The target is a HutD family protein from Cryobacterium: MSIAAEEDGVDADGVPPRSIRFADLPRQSLDQGRGSAREVWADLDPDLTLRWQLRVLEIKDSTGLLVGPAGTHHFVVGLAGPQVAVRNTESSRVLRRDHVMPVLSATVYFERPKLRPPGASSLIVLTFAAGTEPPEFAIRTTPPDTALAAGTQLLLTLRGTVRVDGVEAAPGTALLLDPNRSHPLQAASAQLLTVHRPGSQPEP

The starting binder is a nanobody, numbered sequentially along its chain: QLQLVESGGGLVQAGGSLRLSCTASGSFRHMGWFRQGPGKEREFVAYINVNVDYTYYADSVKGRFTISRDNAKNTLYLQMNSLKSEDTAVYYCAAVDPTPARVSVWGKGTRVTVSS

The two are predicted to dock like this:
Amino acid sequence: MSIAAEEDGVDADGVPPRSIRFADLPRQSLDQGRGSAREVWADLDPDLTLRWQLRVLEIKDSTGLLVGPAGTHHFVVGLAGPQVAVRNTESSRVLRRDHVMPVLSATVYFERPKLRPPGASSLIVLTFAAGTEPPEFAIRTTPPDTALAAGTQLLLTLRGTVRVDGVEAAPGTALLLDPNRSHPLQAASAQLLTVHRPGSQPEP
Amino acid sequence: QLQLVESGGGLVQAGGSLRLSCTASGSFRHMGWFRQGPGKEREFVAYINVNVDYTYYADSVKGRFTISRDNAKNTLYLQMNSLKSEDTAVYYCAAVDPTPARVSVWGKGTRVTVSS
């Protein structure tokens, strides 16, 4: 028996997608246990300075607080469970699942408008350094047999199932992609959240 | 409080190997190795995101150095092979937690000397 397994017939023309399952990610306590956060990916420069960070949050209480690094802003999208709103001094805006909400403050105050809502609410937060050009953070619905453009660094499946270079992603999974090439996408129909950067390499 | 302590430095002949260790007092997702050679500025060596088993290396060390983490022991390693005189430096372990507030933590360093 050969100990050297034959590689699949896939030529090594590029780096395959890396699958990141939310279930495998450690939870950090948010707001003294009122919720939790799981980091999906962080784009750091060589000084270990944050360029952007993608997290999945859960809010278990009627309120929640996210304290981001000083000098950061956020994009926020509702994911699942009871409604969540973002509150500031003047207003409270309900998060939608098909719309990216910018939040121009390092601190984000969440509230759940329904009294004693059942279960946890989940949402997605992309945190980025203020004063720099943010990544393109977009929700899209893809037809079958499309491709993700070069510069796409990460995708997250909101609805449906997709396959990229033989790697499957369904809700609860993100794929880290090689931004130097386009990626053929196999899906019947899927709703995706994508992070796109201009032709860059992953930062250290 | 969170601390990083390096060990494993020493004198080694060119072409030799050495393994550095960094013991952390807590769990960090983003860790790396940096080095500062004589009369030079501190430079990046290697990085790991332990949650997703992602590694990244400076071009000068690719193929010779390997970063790894033992999550059970909260210990970061740098395996250095095919050492060259230009690898002579003080090696620093570093960590950051960008959530909820970014914290950069540095070790005191461990000296590596590569002799001809």

All structures and binding outcomes here are computer predictions, not measurements.

## Design 1

Problem: The claim is that Val96Tyr improves on the starting nanobody, our initial reference. Agree or disagree?

Solution: Disagree; predicted binding is about equal. Val96 rests against target Leu48, and tyrosine also reaches target Leu44 and Leu50. Elsewhere, binder Arg29 trades packing on target Gln28 for a salt bridge with Glu39. The added contacts bring no net benefit, so the reference stays.

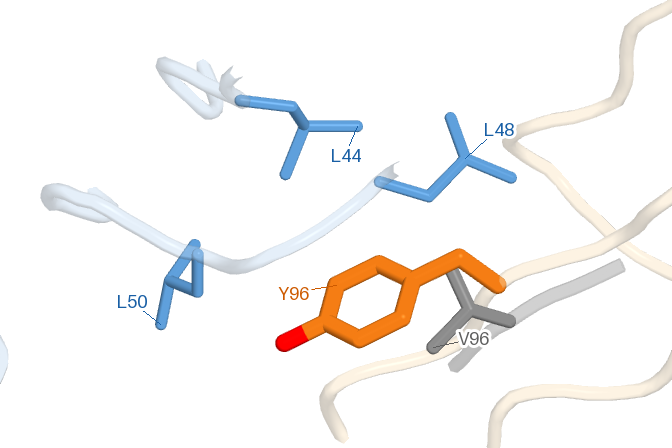
Val96Tyr, with the old side chain in gray, the new one in orange, and target Leu44, Leu48 and Leu50 in blue. In every panel, a dashed line is a polar contact in that particular model; the description keeps to bonds found in a majority of the models.

## Design 2

Problem: True or false: His30Trp weakens binding to the target.

Solution: True, predicted binding becomes far weaker. His30 hydrogen-bonds to target Glu39 and lies against Leu44, whereas the variant has no reliable placement. Tryptophan is probably too large to preserve that arrangement.

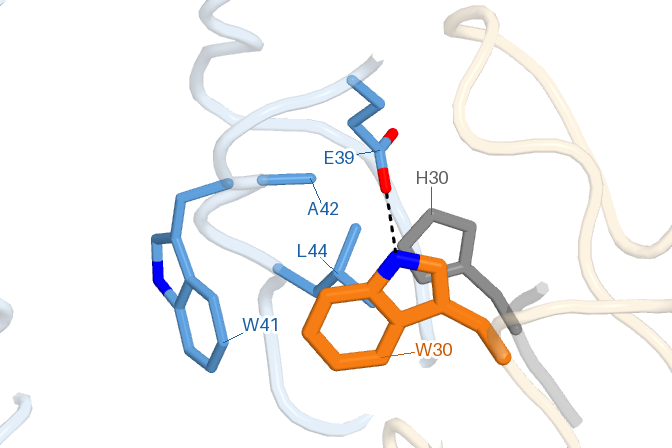
His30Trp beside target Glu39, Trp41, Ala42 and Leu44.

## Design 3

Problem: Is the binder improved by Ala101Arg?

Solution: It appears not; modelled binding worsens sharply. Ala101 only grazes target Val67 and Pro69, and with arginine the bound position becomes uncertain. A long, charged side chain may not fit beside these nonpolar residues.

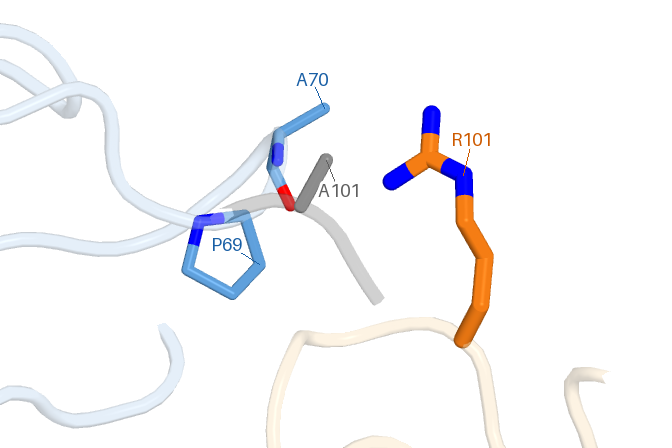
Ala101Arg laid onto the reference pose, with target Pro69 and Ala70.

## Design 4

Problem: The Tyr54Met + Thr99Trp variant is said to bind better than the reference. Agree or disagree?

Solution: Disagree; it is predicted to bind far worse. In the reference, Tyr54 lies against target Arg18 and Trp41, while Thr99 hydrogen-bonds to target Gln53 and touches Arg55. No convincing complex emerges for the variant. Losing the ring at 54, adding bulk at 99, or both could be responsible.

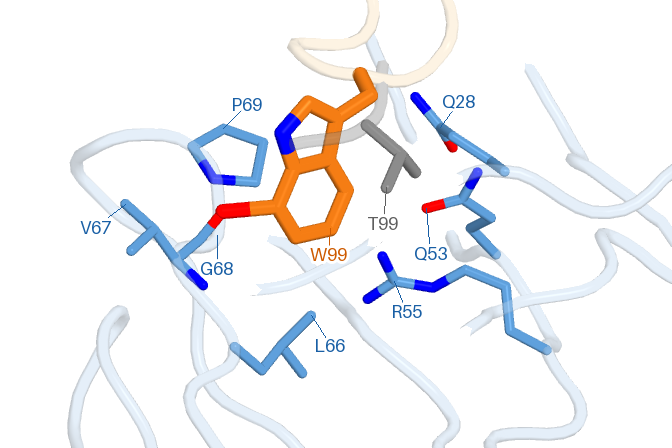
Thr99Trp among target Gln28, Gln53, Arg55 and Leu66 through Pro69.

## Design 5

Problem: True or false: Ser104Ala makes the nanobody a weaker binder.

Solution: False; its predicted binding barely shifts. Neither residue keeps a steady hold on the target, which may be why the hydroxyl is dispensable here. Binder Tyr54 gains contact with target Ala4, and binder Pro98 loses contact with target Gln53. The reference keeps serine.

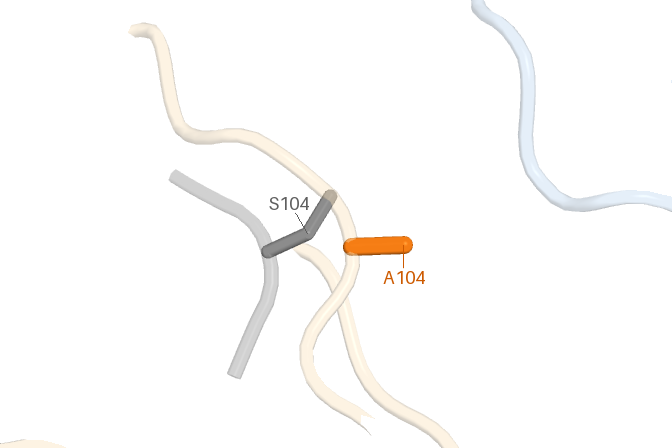
Ser104Ala, with no target residue near enough to draw.

## Design 6

Problem: Does Asn49Tyr + Ala101Ile improve the binder?

Solution: It appears not; computed binding is much worse. Asn49 lightly touches target Glu39 and Trp41, as Ala101 does target Val67 and Pro69. With both enlarged, the nanobody cannot be placed with confidence. A light contact need not mean spare room, though either change could be the cause.

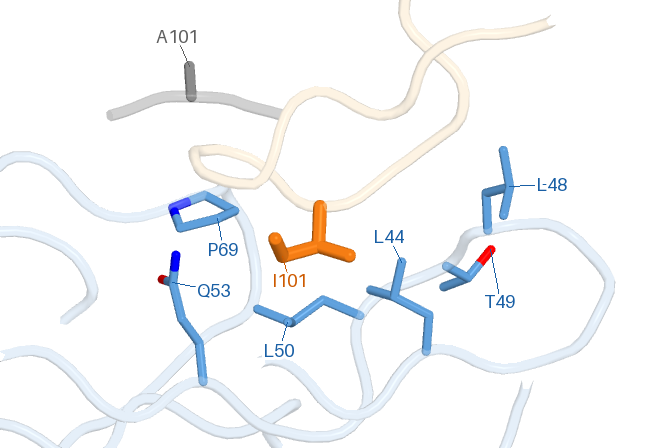
Ala101Ile laid onto the reference pose, near target Leu44, Leu48, Leu50, Gln53 and Pro69.

## Design 7

Problem: The claim is that His30Tyr + Thr99His outperforms the reference. Agree or disagree?

Solution: Disagree; expected binding is far poorer. His30 and Thr99 hydrogen-bond to target Glu39 and Gln53, respectively, and the variant has no dependable pose. Both replacements can form hydrogen bonds, but their larger size may misplace the polar groups. Their separate effects are unknown.

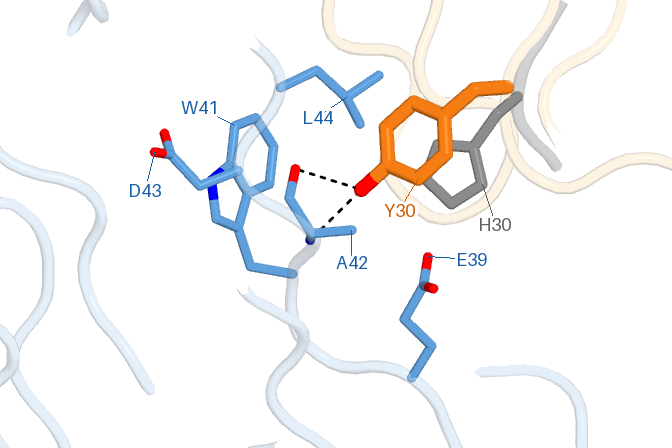
His30Tyr with target Glu39 and Trp41 through Leu44.

## Design 8

Problem: True or false: Tyr54Phe loosens the binder's hold on the target.

Solution: False; modelled binding hardly moves. Phenylalanine keeps tyrosine's contacts with target Arg18 and Trp41 and adds Ile3 and Ala4, while binder His30 loses its packing against target Leu44. The ring seems to matter more than the hydroxyl. The reference retains tyrosine.

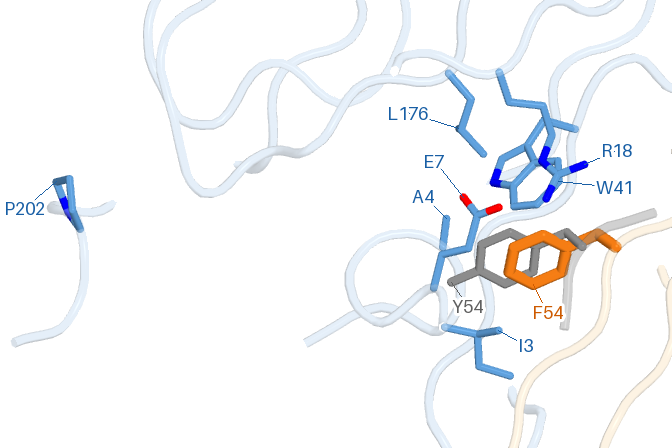
Tyr54Phe with target residues including Ile3, Ala4, Arg18 and Trp41.

## Design 9

Problem: Is the nanobody improved by Asp53Arg + Ala94Asp?

Solution: It appears not; predicted binding falls steeply. Asp53 brushes target Arg18 and Ala94 brushes target Leu48, but the variant's placement is unresolved. Arginine could repel target Arg18, and aspartate could bury a charge near a leucine. This design cannot separate those explanations.

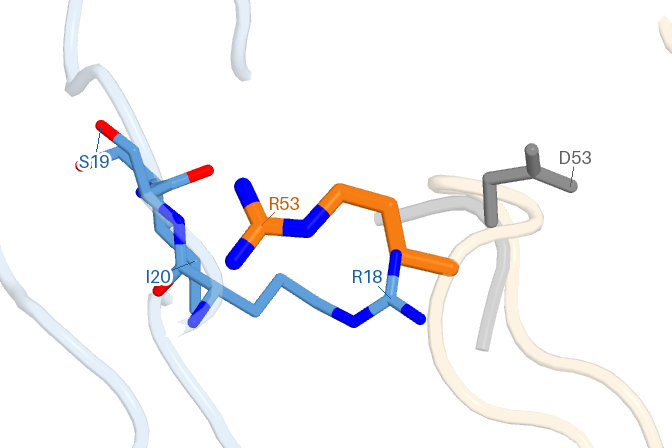
Asp53Arg laid onto the reference pose, beside target Arg18, Ser19 and Ile20.

## Design 10

Problem: Thr99Ser + Pro100Asp is claimed to give a better binder than the reference. Agree or disagree?

Solution: Agree, it is predicted to bind better and becomes the reference. Ser99 keeps the hydrogen bond to target Gln53 but gives up threonine's contact with Arg55. Pro100 skims target Val67 through Pro69, whereas Asp100 has no lasting partner. Binder Arg29 also leaves target Gln28 for a salt bridge with Glu39. The binder loop may settle more comfortably, but neither change can take the credit alone.

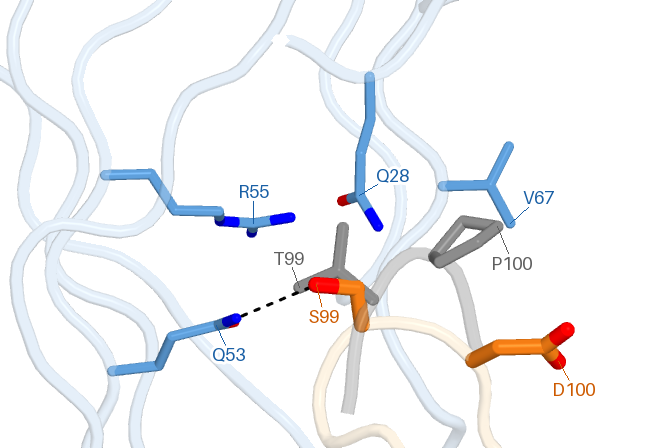
Thr99Ser + Pro100Asp with target Gln28, Gln53, Arg55 and Val67.

## Design 11

Problem: True or false: Val52Thr weakens the binder.

Solution: True, its computed binding is weaker. Threonine preserves the backbone hydrogen bond to target Arg18 but loses valine's packing against Ile20 and Trp41. The salt bridge from binder Arg29 to target Glu39 also disappears. Since valine and threonine are similar in shape, this patch likely prefers a methyl group to a hydroxyl.

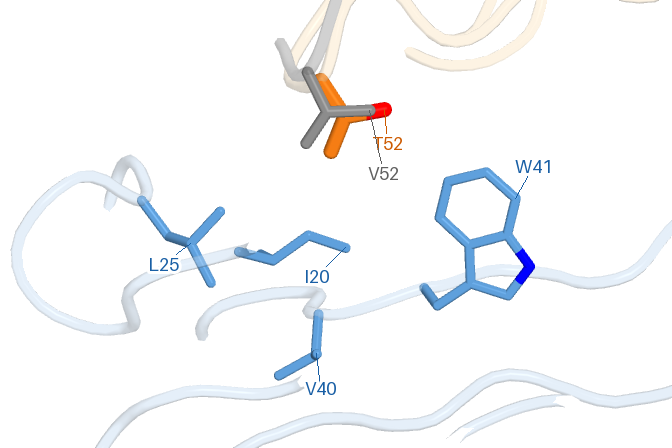
Val52Thr near target Ile20, Leu25, Val40 and Trp41.

## Design 12

Problem: Does the binder benefit from Arg29Lys + Ser99Gly?

Solution: It appears not; predicted binding is much the same, and the reference stands. Lysine still touches target Glu39 but lacks arginine's salt bridge and hydrogen bond to it. Glycine drops the hydrogen bond to target Gln53 and only grazes Pro69. These polar links may be worth little, unless the two changes offset each other.

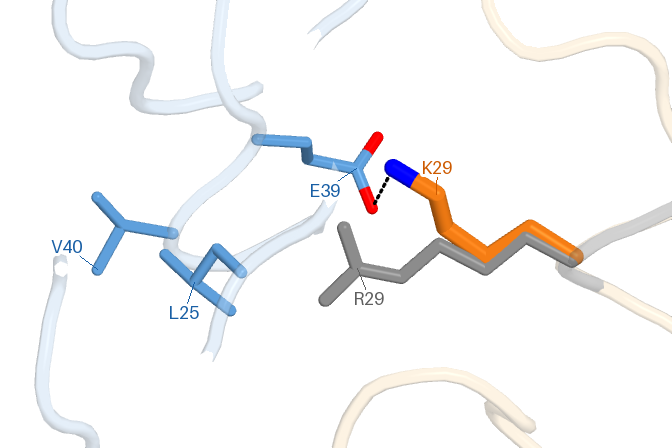
Arg29Lys beside target Leu25, Glu39 and Val40.

## Design 13

Problem: The claim is that the Ala95Ile variant binds better than the reference. Agree or disagree?

Solution: Disagree; it is expected to bind worse. Neither residue has a stable target contact, so the contacts do not explain the result. The larger side chain might disturb the nanobody's own packing.

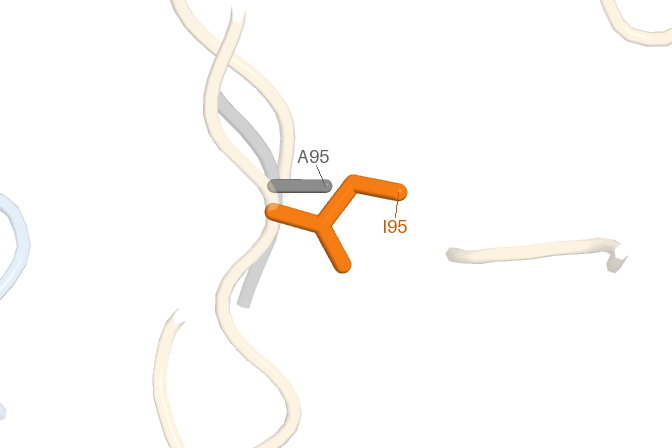
Ala95Ile, with no target residue within drawing distance.

## Design 14

Problem: True or false: Gly32Lys + Ala101Ile makes a weaker binder.

Solution: True, modelled binding becomes far weaker. Gly32 just reaches target Leu48 and Ala101 just reaches target Pro69, while the variant finds no trustworthy pose. Crowding is plausible at either site. Ala101Ile also features in Design 6, but neither design isolates it.

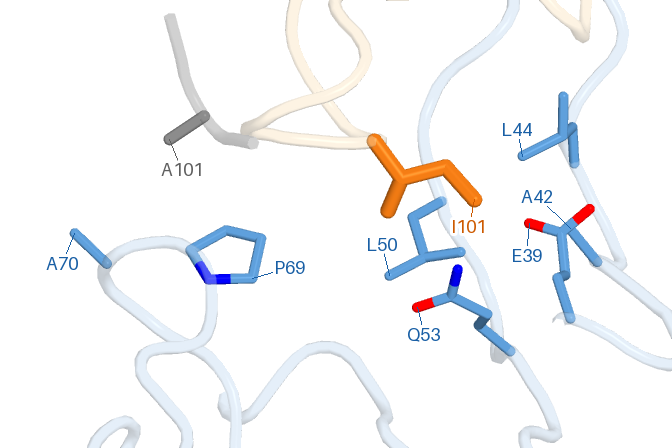
Ala101Ile laid onto the reference pose, with target residues including Leu44, Leu50, Pro69 and Ala70.

## Design 15

Problem: Is this binder improved by Arg29Asp?

Solution: It appears so; predicted binding strengthens, and this becomes the reference. Arg29 lies against target Glu39, forms a salt bridge with it and hydrogen-bonds to its backbone. Asp29 merely brushes target Gln28, so the contacts do not account for the gain. Holding a long, positive side chain here may cost more than its bonds return.

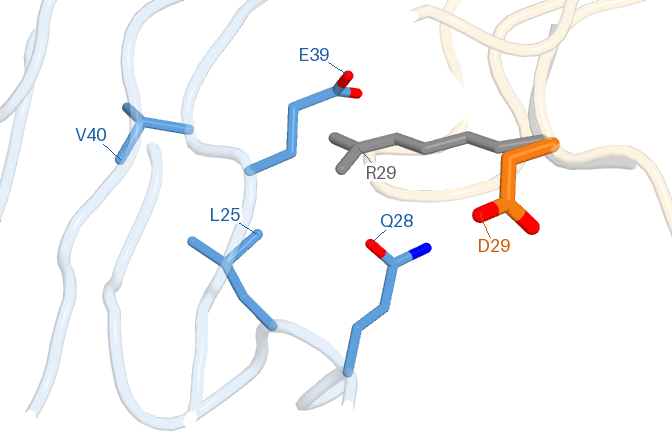
Arg29Asp with target Leu25, Gln28, Glu39 and Val40.

## Design 16

Problem: Asn51Tyr is said to improve on the reference. Agree or disagree?

Solution: Disagree; computed binding is far worse. Asn51 sits against target Pro26, and with tyrosine no credible bound arrangement appears. The ring probably needs more space than this spot offers.

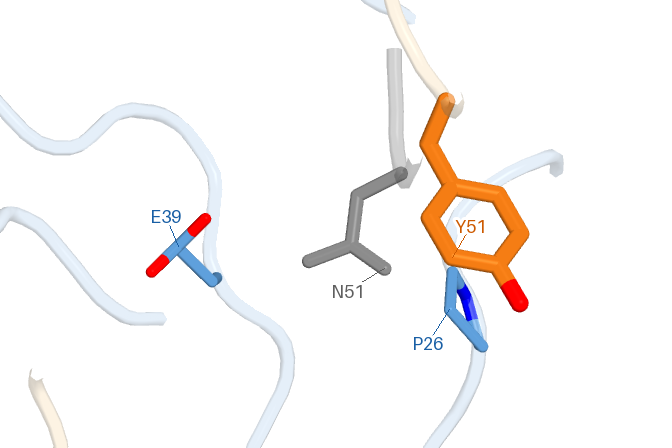
Asn51Tyr beside target Pro26 and Glu39.

## Design 17

Problem: True or false: Val96Pro makes the nanobody a weaker binder.

Solution: False, it is predicted to bind more strongly and becomes the reference. Val96 touches target Leu48, while proline also meets Leu44. The pose shifts: binder Asn51 reaches target Glu39, binder Ser99 forms a backbone-to-backbone hydrogen bond with target Ala70, and binder Asp100 rests on that same alanine. Tyrosine at 96 also reaches target Leu44 without benefit in Design 1, so proline's restraint on the loop's shape is the likelier explanation.

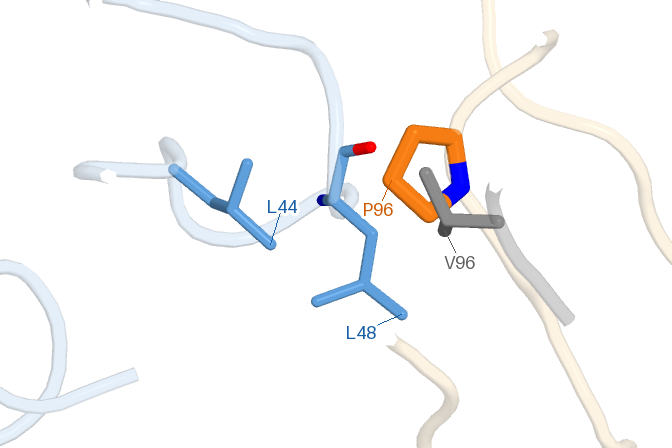
Val96Pro with target Leu44 and Leu48.

## Design 18

Problem: Does Asp29Gly improve the binder?

Solution: It appears not; predicted binding is about level, and the reference keeps aspartate. Asp29 now hydrogen-bonds to target Gln28 but sits near the like charge of Glu39. Glycine loses both interactions, while binder His30 gains packing against target Glu39. The lost bond and the relieved repulsion may cancel.

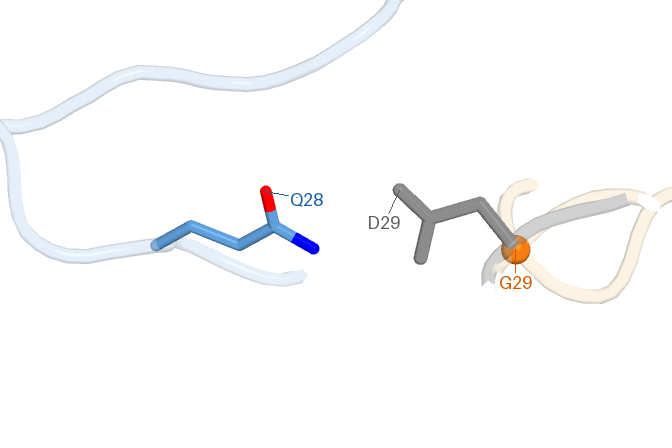
Asp29Gly beside target Gln28.

## What the target wants

The best design overall is Design 17, which carries Arg29Asp + Val96Pro + Thr99Ser + Pro100Asp. It has a confidently modelled interface and is predicted to bind far better than the start.

Its sequence is: QLQLVESGGGLVQAGGSLRLSCTASGSFDHMGWFRQGPGKEREFVAYINVNVDYTYYADSVKGRFTISRDNAKNTLYLQMNSLKSEDTAVYYCAAPDPSDARVSVWGKGTRVTVSS

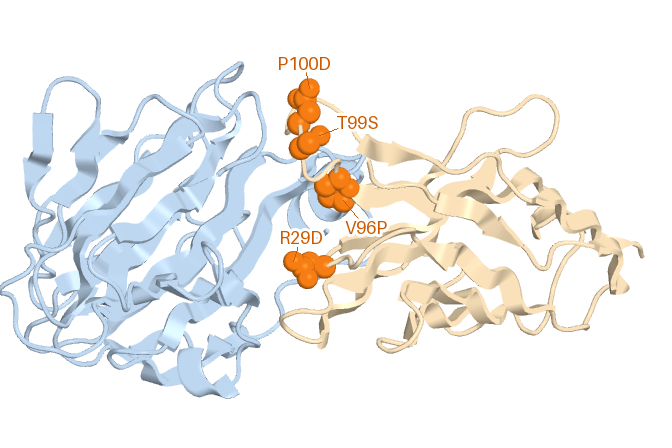
The whole final complex, with the target pale blue, the binder pale orange and the side chains that differ from the start as orange spheres.

The predictions favor nonpolar cover for two target patches. Binder Val52 and Tyr54 meet the strand surface formed by target Arg18, Ile20 and Trp41, where position 52 prefers valine to its polar counterpart and 54 accepts tyrosine or phenylalanine. Binder Phe34, Tyr47 and Pro96 cover the patch around target Leu44 and Leu48, with proline the best residue tried at 96.

Around target Glu39, the predictions favor keeping the modestly sized, hydrogen-bonding His30 and Asn51 of the binder. Binder position 29 needs no salt bridge, since aspartate does better than arginine and glycine about as well as aspartate. In the binder loop following Pro96, they favor Ser99 and Asp100 as a pair, and a small Ala101. In the best design, this loop makes backbone hydrogen bonds with target Leu50 and Ala70.

The main thing to avoid, by these predictions, is added bulk at close quarters. Tryptophan at binder position 30, tyrosine at 51 and arginine at 101 are each very costly, and isoleucine at 95 hurts without any steady target contact. Larger or newly charged residues at 32, 49, 53, 94 and 99 also warrant caution, though the evidence against them comes only from paired changes.